Side-chain replacements in a nanobody designed against a SWIB domain-containing protein

The target was a bacterial SWIB domain-containing protein: MIKGLTMAEEKGLKKPVKLKADLAAMLNATELPRTEITKKLWDYIKANKLQTKTENGAPENAGKFIVADATLLPIFKNTKSTSKSGKLTDLTNMKEGETINMMQMAAVVGANIEK

The starting nanobody, numbered sequentially along its chain, was: QVQLQESGGGLVQAGGSLRLSCAASERDVSIFYAGWYRQAPGKEREFVATIDYDDDTNYADSVKGRFTISRDNAKNTVYLQMNSLKPEDTAVYYCAANAFYVDQYGAYWGQGTQVTVSS

The two are predicted to dock like this:
């Protein structure tokens, strides 16, 4: 059960989407609803203590970040997208032990599902 | 379109308090996790506080014990209670969230609200 989600989201976002290979292997599934993908990713992150306040060794106040372990790294590295404003998110050169900002998780999920 | 709207900013004396609110424009938005960030003139945007789907919170060390992030999922609203304000808290405060809307999971930012703390 996902805490913090609204009643409407828990009921309305049941449509499965196809997972790309790295995410499918990690989650042992070929299709899942977006809410379940996001919850499983966060459950993995919390269980493996992959949250940190530092960005690639940056000092305090850098924010809340997610460390790429061996399992997350290929999933993060699939992420290369450009927003409508032209802002590029490119994680393709990421190394194990480096971090992403928690706000980037939406881009990571989007890059690892088939549309 | 989903938009986040901050409110509650303003001018306050050092030692005072303010409560910021961040509301989503659409009724069917489900905030999965949210945060407050701030940017002072001439500085980079910095993390202030986050709250995730499990109600786990995290705070920048500079605000711990003074600021409290919370949410009301029924109203799709996120709050930042700011106590014992200092001049160095002067900044534009931005709300940010990862949220579900219809069949999309996206990242959204508000336009910011000015907080000015005078000595």
């Amino acid at each position: 059960m996902i805490k913090g989600l609204t009643m409407a989201e828990e009921k309305g976002l049941k449509k499965p989407v196809k997972l790309k290979a790295d995410l499918a292997a990690m989650l042992n599934a070929t299709e899942l609803p977006r809410t379940e993908i996001t919850k499983k990713l966060w459950d993995y992150i919390k269980a493996n203590k992959l949250q940190t306040k530092t960005e690639n060794g940056a000092p305090e106040n850098a924010g809340k970040f997610i460390v790429a372990d061996a399992t997350l790294l290929p999933i993060f590295k699939n992420t290369k997208s450009t927003s409508k404003s032209g802002k590029l998110t490119d994680l393709t050169n990421m190394k194990e032990g480096e971090t992403i900002n928690m706000m980037q998780m939406a881009a990571v999920v989007g890059a690892n599902i088939e549309k | 379109q989903v938009q986040l709207q901050e409110s509650g900013g303003g001018l306050v004396q050092a030692g005072g308090s303010l409560r910021l609110s961040c509301a989503a424009s659409e009724r069917d938005v489900s905030i999965f996790y949210a945060g407050w960030y701030r940017q002072a003139p001439g500085k980079e945007r910095e993390f202030v506080a986050t709250i995730d789907y499990d109600d786990d919170t995290n705070y920048a060390d500079s605000v711990k014990g003074r600021f409290t992030i919370s949410r009301d999922n029924a109203k799709n609203t996120v709050y930042l209670q700011m106590n014992s304000l200092k001049p160095e808290d002067t900044a534009v405060y931005y709300c940010a969230a990862n949220a579900f809307y219809v069949d999309q999971y996206g990242a959204y930012w508000g336009q910011g609200t000015q907080v000015t703390v005078s000595s």

Computation, not experiment, underlies every structure and every effect on binding described here.

The first candidate carried N58D in CDR2 and ranked far better than the starting nanobody. Asn58 had rested against target Lys64, whereas Asp58 formed salt bridges with both Lys53 and Lys64 of the target. The two side chains are nearly the same size, so the gain probably came from placing a negative charge beside these lysines. This candidate became the parent sequence, the basis for further replacements.

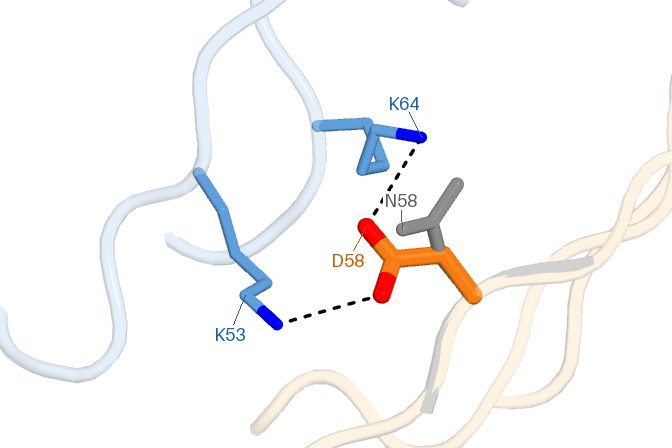
N58D beside target Lys53 and Lys64, with the old binder laid onto the new pose, the old side chain gray, the new one orange and target residues blue. Throughout, dashed lines are the polar contacts of just the one model drawn; only those that persist from model to model count as bonds in the text.

Combining S30R in CDR1 with Y105F in CDR3 gave a candidate that came out ahead in the prediction. Arg30 grazed target Leu13 and Thr35, where serine had made no steady contact. Phe105 kept the tyrosine's packing against target Thr38, Ala106 and Val109, a largely nonpolar patch that may suit a ring without a hydroxyl. Neither replacement was tested alone, and both were carried forward.

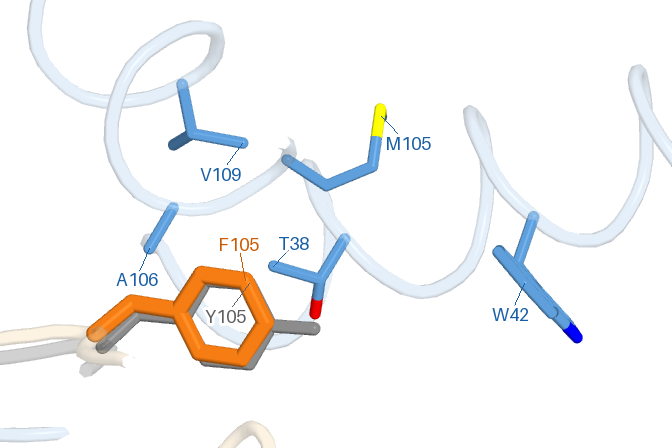
Y105F with target Thr38, Trp42, Met105, Ala106 and Val109.

D58Y was predicted to bind far more weakly than the parent sequence. Tyrosine lay against target Lys53, Gly63 and Lys64 but could not form the aspartate's salt bridges. Target Lys53 also lost its packing with binder Phe47 and its hydrogen bond to the backbone of binder Tyr59. Bulk appeared to be a poor substitute for charge here.

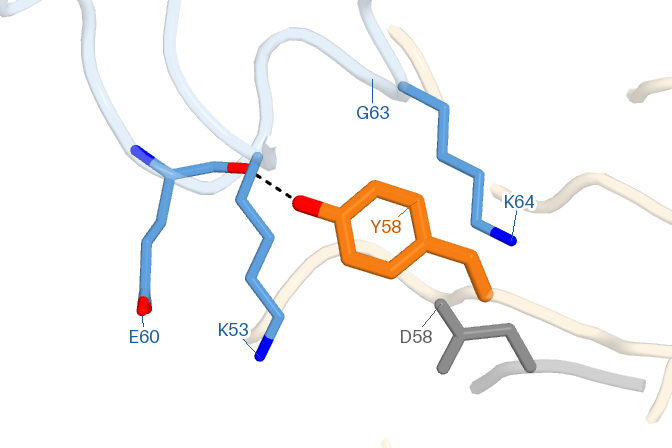
D58Y among target Lys53, Glu60, Gly63 and Lys64.

The CDR1 replacements R30S and Y33A together left the ranking essentially unchanged. Ser30 gave up the arginine's marginal contacts. Tyr33 had packed against target Trp42 and Met102, while alanine only brushed Trp42, which now also met binder Phe105. Neither large CDR1 side chain seemed essential in this setting, although opposing effects could have cancelled. The parent sequence was retained.

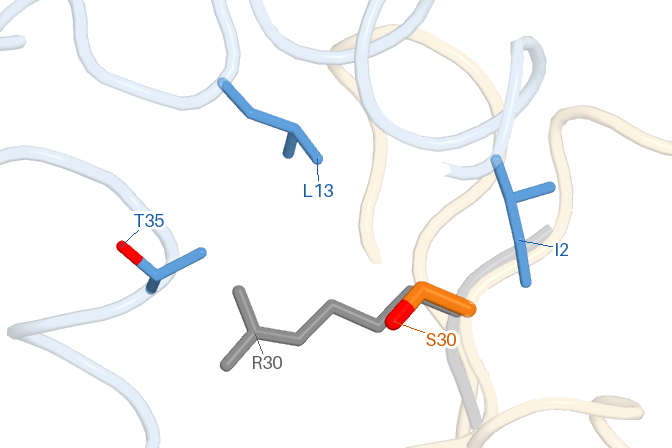
R30S near target Ile2, Leu13 and Thr35.

With F105M, the nanobody ranked worse. Methionine still reached target Thr38 and Ala106 but lost the phenylalanine's contact with Val109. Both side chains are hydrophobic, which suggested that a broad, rigid ring covered this helical surface better than a flexible chain.

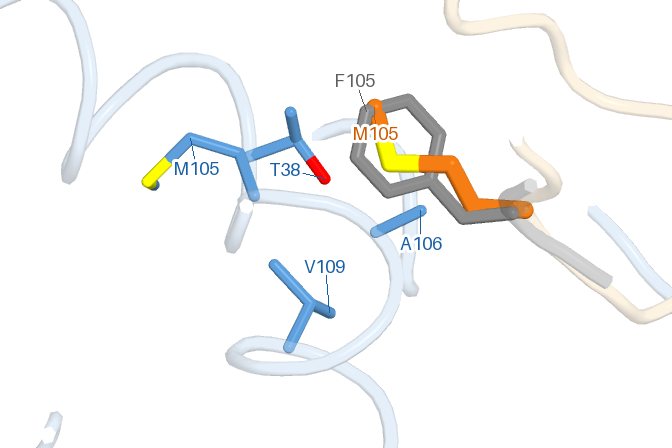
F105M with target Thr38, Met105, Ala106 and Val109.

R30Y came out level with the parent sequence and was not adopted. In place of the arginine's glancing contacts with target Leu13 and Thr35, tyrosine packed against Ile2 and Leu5 near the target's N terminus. This added packing brought no evident benefit.

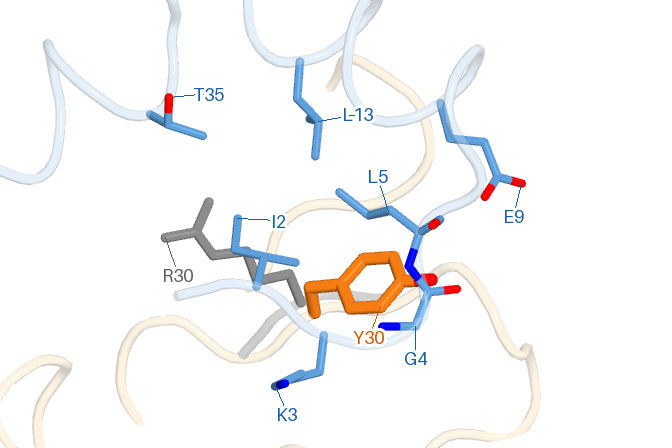
R30Y and nearby target residues, including Ile2, Leu5, Leu13 and Thr35.

A candidate pairing R27N in CDR1 with Y59E in CDR2 ranked about the same as the parent sequence. Neither arginine nor asparagine at position 27 engaged the target steadily. Glu59 kept the hydrogen bond that Tyr59 had made to target Lys53, and because that bond used the binder's backbone, the side chain probably mattered little. Neither replacement was kept.

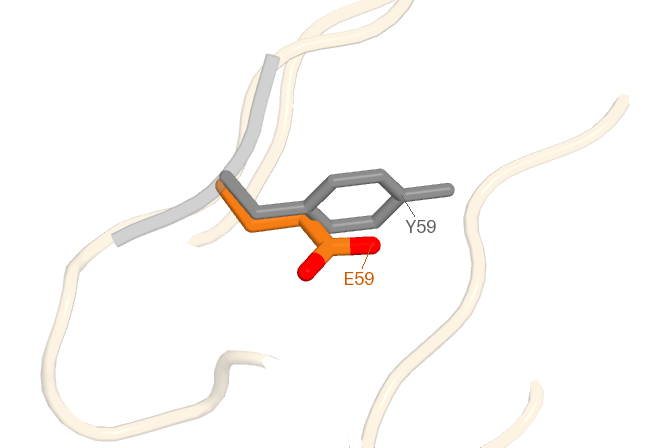
Y59E, with no target residue close enough to be drawn.

R30N together with the CDR2 replacement D52E came out behind in the prediction. Asn30 retained only a faint contact with target Thr35. Glu52 preserved the aspartate's salt bridge to target Lys46 and added packing on Trp42 and a hydrogen bond to Gln51. Elsewhere, binder Phe105 gained contacts with target Arg34 and Ile113, but binder Phe32 and Phe100 lost touch with target Lys39 and Thr38, respectively. The longer acid may have shifted the binder unfavorably, though its effect was not separated from that of R30N.

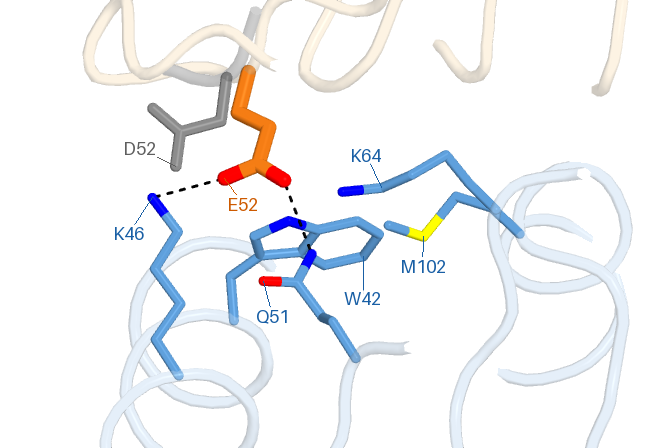
D52E with target Trp42, Lys46, Gln51, Lys64 and Met102.

Weaker binding was predicted for R27W. Arg27 had lacked a steady partner, whereas tryptophan lay against target Gly4, Leu5 and Thr6. Binder Asp52 and Asp58 also gained packing, against target Trp42 and Lys64, respectively. These added contacts did not explain the decline, and Arg27 stayed.

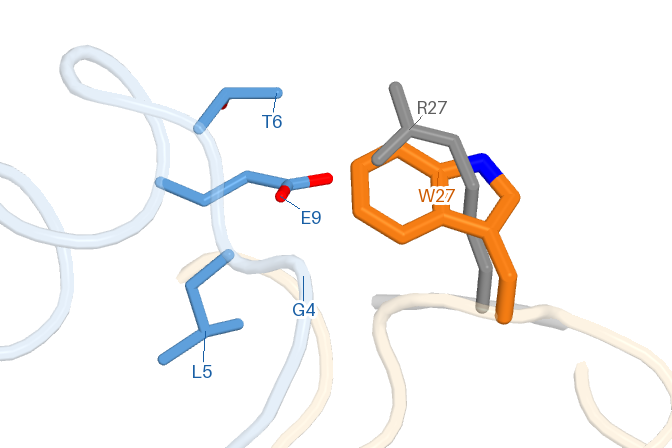
R27W beside target Gly4, Leu5, Thr6 and Glu9.

The CDR3 replacement N98Q was predicted to bind more tightly. Asn98 had only skimmed target Met102, Met103 and Ala106. Glutamine, longer by one methylene group, packed against Met103 and formed hydrogen bonds to the target backbone at Met102 and Ala106. Binder Tyr33 also gained a hydrogen bond to target Gln51. The extra length apparently brought the amide within bonding distance of the helix, and Gln98 joined the parent sequence.

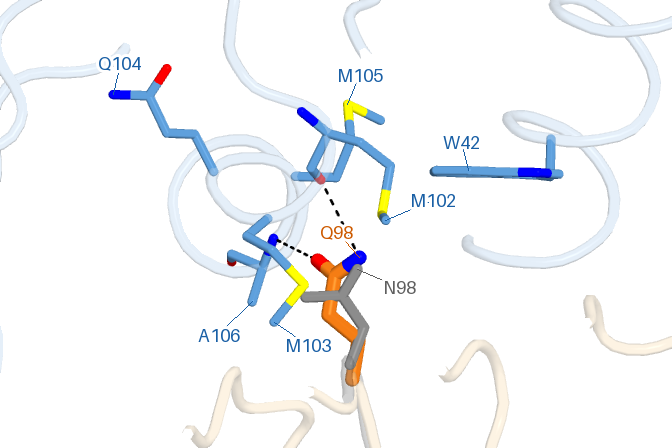
N98Q with target Trp42 and the stretch from Met102 to Ala106.

Q98E and Y105F's reversal, F105Y, were then made together, and the candidate ranked far worse. It could not be placed reliably on the target, so its contacts were unknown. Glutamate lacks the glutamine's hydrogen-bond donor and would put a charge near the target backbone, while tyrosine would return a hydroxyl to the patch around target Val109. Tyr105 had been compatible with a defined pose earlier, which made Glu98 the likelier cause without isolating it.

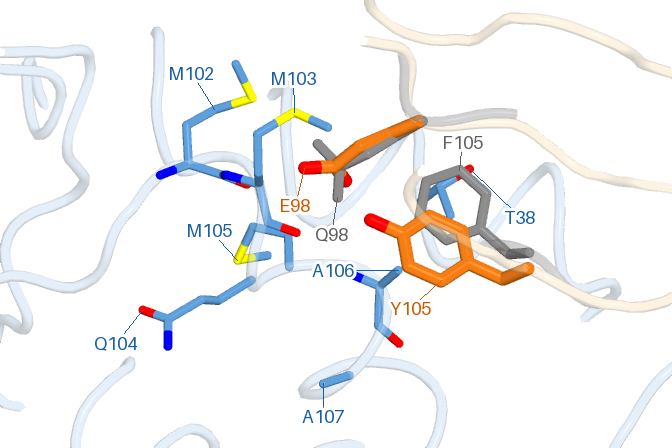
Q98E and F105Y, with the variant laid onto the earlier design's pose, near target Thr38 and Met102 through Ala107.

F100I, in CDR3, fell far behind in the prediction. Phe100 had packed against target Leu13, Arg34, Thr35 and Thr38, and isoleucine kept all but Thr38. Farther away, binder Tyr33 lost its hydrogen bond to target Gln51, and binder Tyr53 lost its packing on target Lys46 and its bond to the Asp43 backbone. A salt bridge appeared between binder Asp61 and target Lys53. The smaller, branched side chain may have filled the site less well and altered how the whole binder sat.

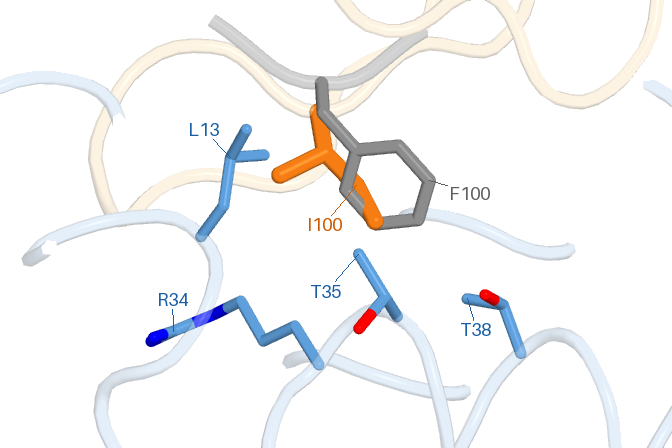
F100I against target Leu13, Arg34, Thr35 and Thr38.

V102G, in the same loop, made no appreciable difference to the ranking. Valine had leaned on target Glu9, while glycine made only a slight contact with target Leu13. The valine's packing therefore seemed dispensable, but the parent sequence was left as it was.

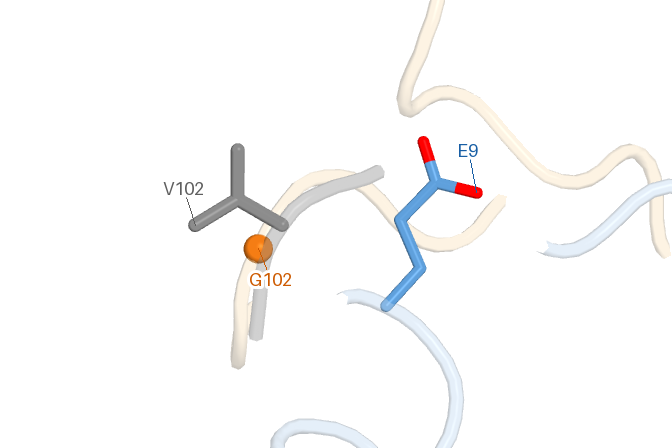
V102G near target Glu9.

The candidate carrying G106F in CDR3 ranked far worse. Binder Gly106 had been in light contact with target Ala106, and with phenylalanine no dependable arrangement of the complex emerged. There may have been no room for a ring, or the loop may have needed the backbone flexibility of glycine.

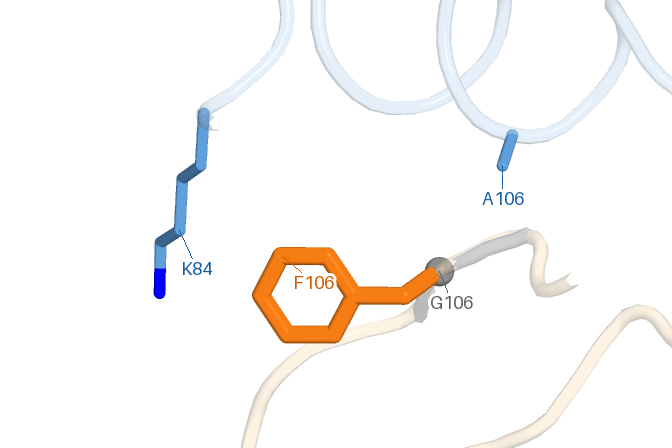
G106F, with the variant laid onto the earlier design's pose, near target Lys84 and Ala106.

For F32Y in CDR1, the predicted binding was far weaker. Phe32 had sat against target Thr38, Lys39 and Trp42. Tyrosine formed hydrogen bonds to the backbone of Thr38 and Lys39 but no longer packed against Lys39. As with F100I, binder Tyr53 lost its contacts with target Lys46 and the Asp43 backbone, while binder Asp61 paired with target Lys53. Making room for the hydroxyl against this helix probably cost more than the new bonds returned.

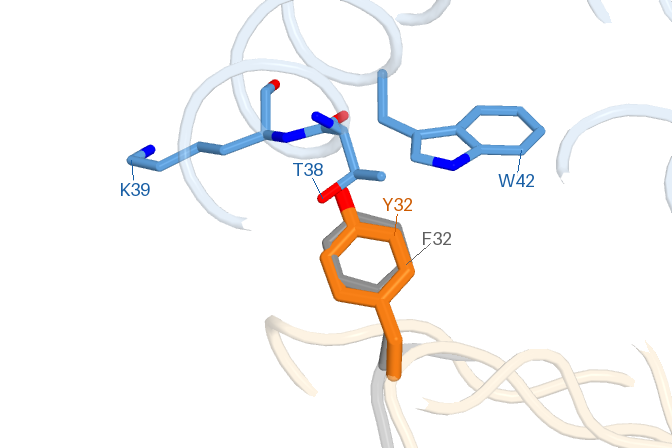
F32Y against target Thr38, Lys39 and Trp42.

D28H in CDR1, combined with D58N, came out far behind in the prediction. Asp28 had touched target Thr6 and Glu9, and histidine gave up these contacts along with the like-charge pairing with Glu9. Asn58 lost the salt bridges to target Lys53 and Lys64 and merely grazed Gln51 and Gly63. The backbone hydrogen bond of binder Tyr59 disappeared too, although binder Thr50 gained packing on target Met102. The earlier results at position 58 pointed to its lost charge as the main cause, but a contribution from D28H could not be excluded.

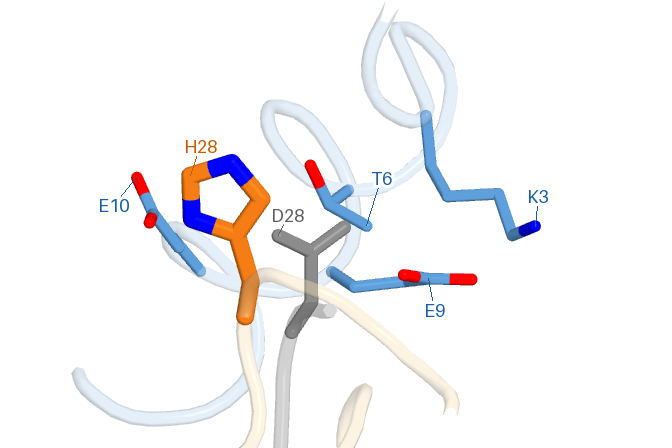
D28H near target Lys3, Thr6, Glu9 and Glu10.

Q98F ranked worse than the parent sequence. The ring packed broadly against target Trp42, Met102, Met103, Met105 and Ala106 but could not reproduce the glutamine's hydrogen bonds to the target backbone. Binder Tyr33 lost its bond to target Gln51 and binder Tyr53 its packing on target Lys46, while binder Asp61 gained a salt bridge to target Lys53. Even among these hydrophobic neighbors, a well-placed amide appeared to be worth more than wider packing.

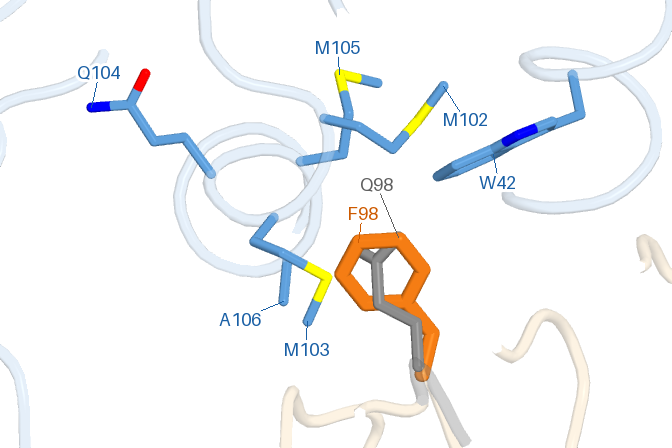
Q98F with target Trp42 and the stretch from Met102 to Ala106.

Predicted binding was about the same after the CDR3 replacement D103Q. Like the aspartate, Gln103 formed a hydrogen bond to target Arg34 through its own backbone, and it added a contact with target Gly12. The negative charge thus seemed unnecessary here, and the replacement was not carried forward.

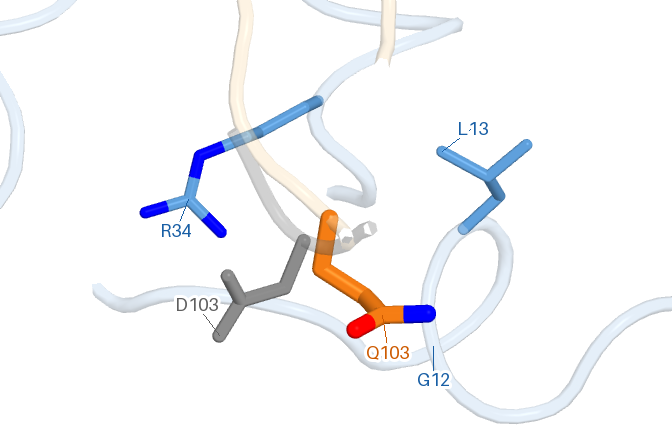
D103Q beside target Gly12, Leu13 and Arg34.

The best design overall carried S30R, N58D, N98Q and Y105F, ranked far better than the starting nanobody and had a confidently predicted interface. Its sequence was: QVQLQESGGGLVQAGGSLRLSCAASERDVRIFYAGWYRQAPGKEREFVATIDYDDDTDYADSVKGRFTISRDNAKNTVYLQMNSLKPEDTAVYYCAAQAFYVDQFGAYWGQGTQVTVSS

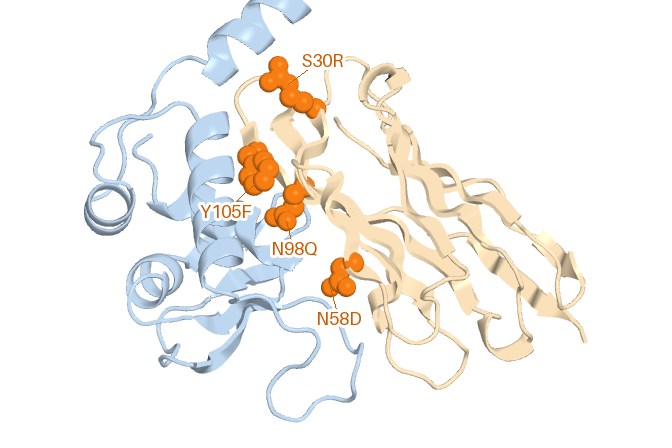
The whole final complex, with the target pale blue, the binder pale orange and the side chains that differ from the start as orange spheres.

Taken together, the predictions favored a binder that met the target's lysines with acids and its helical surfaces with phenylalanines. The clearest charge preference was for Asp58, facing target Lys53 and Lys64. Binder Asp52, Asp54 and Asp56 similarly surrounded target Lys46, though their charges were never removed to test their worth. Phenylalanine was preferred to tyrosine at binder position 32, to isoleucine at 100 and to methionine at 105, with all three rings gathered around target Thr38. At binder position 98, the predictions favored glutamine, a neutral amide long enough to bond to the target backbone, and at 106 they favored glycine over a bulky ring. Binder Phe47, Tyr53, Ala96 and Trp109 also lined the interface but were not varied.

Binder positions 30, 59, 102 and 103 tolerated change, as did 33 in a paired replacement made before Gln98 was introduced. The changes to avoid, according to the predictions, were removing the charge at 58, adding a hydroxyl at 32, giving up the rings at 100 or 105, and placing large aromatic side chains at 27, 58, 98 or 106. Glutamate at 52 or 98 was also suspect, although each was tried only alongside another replacement.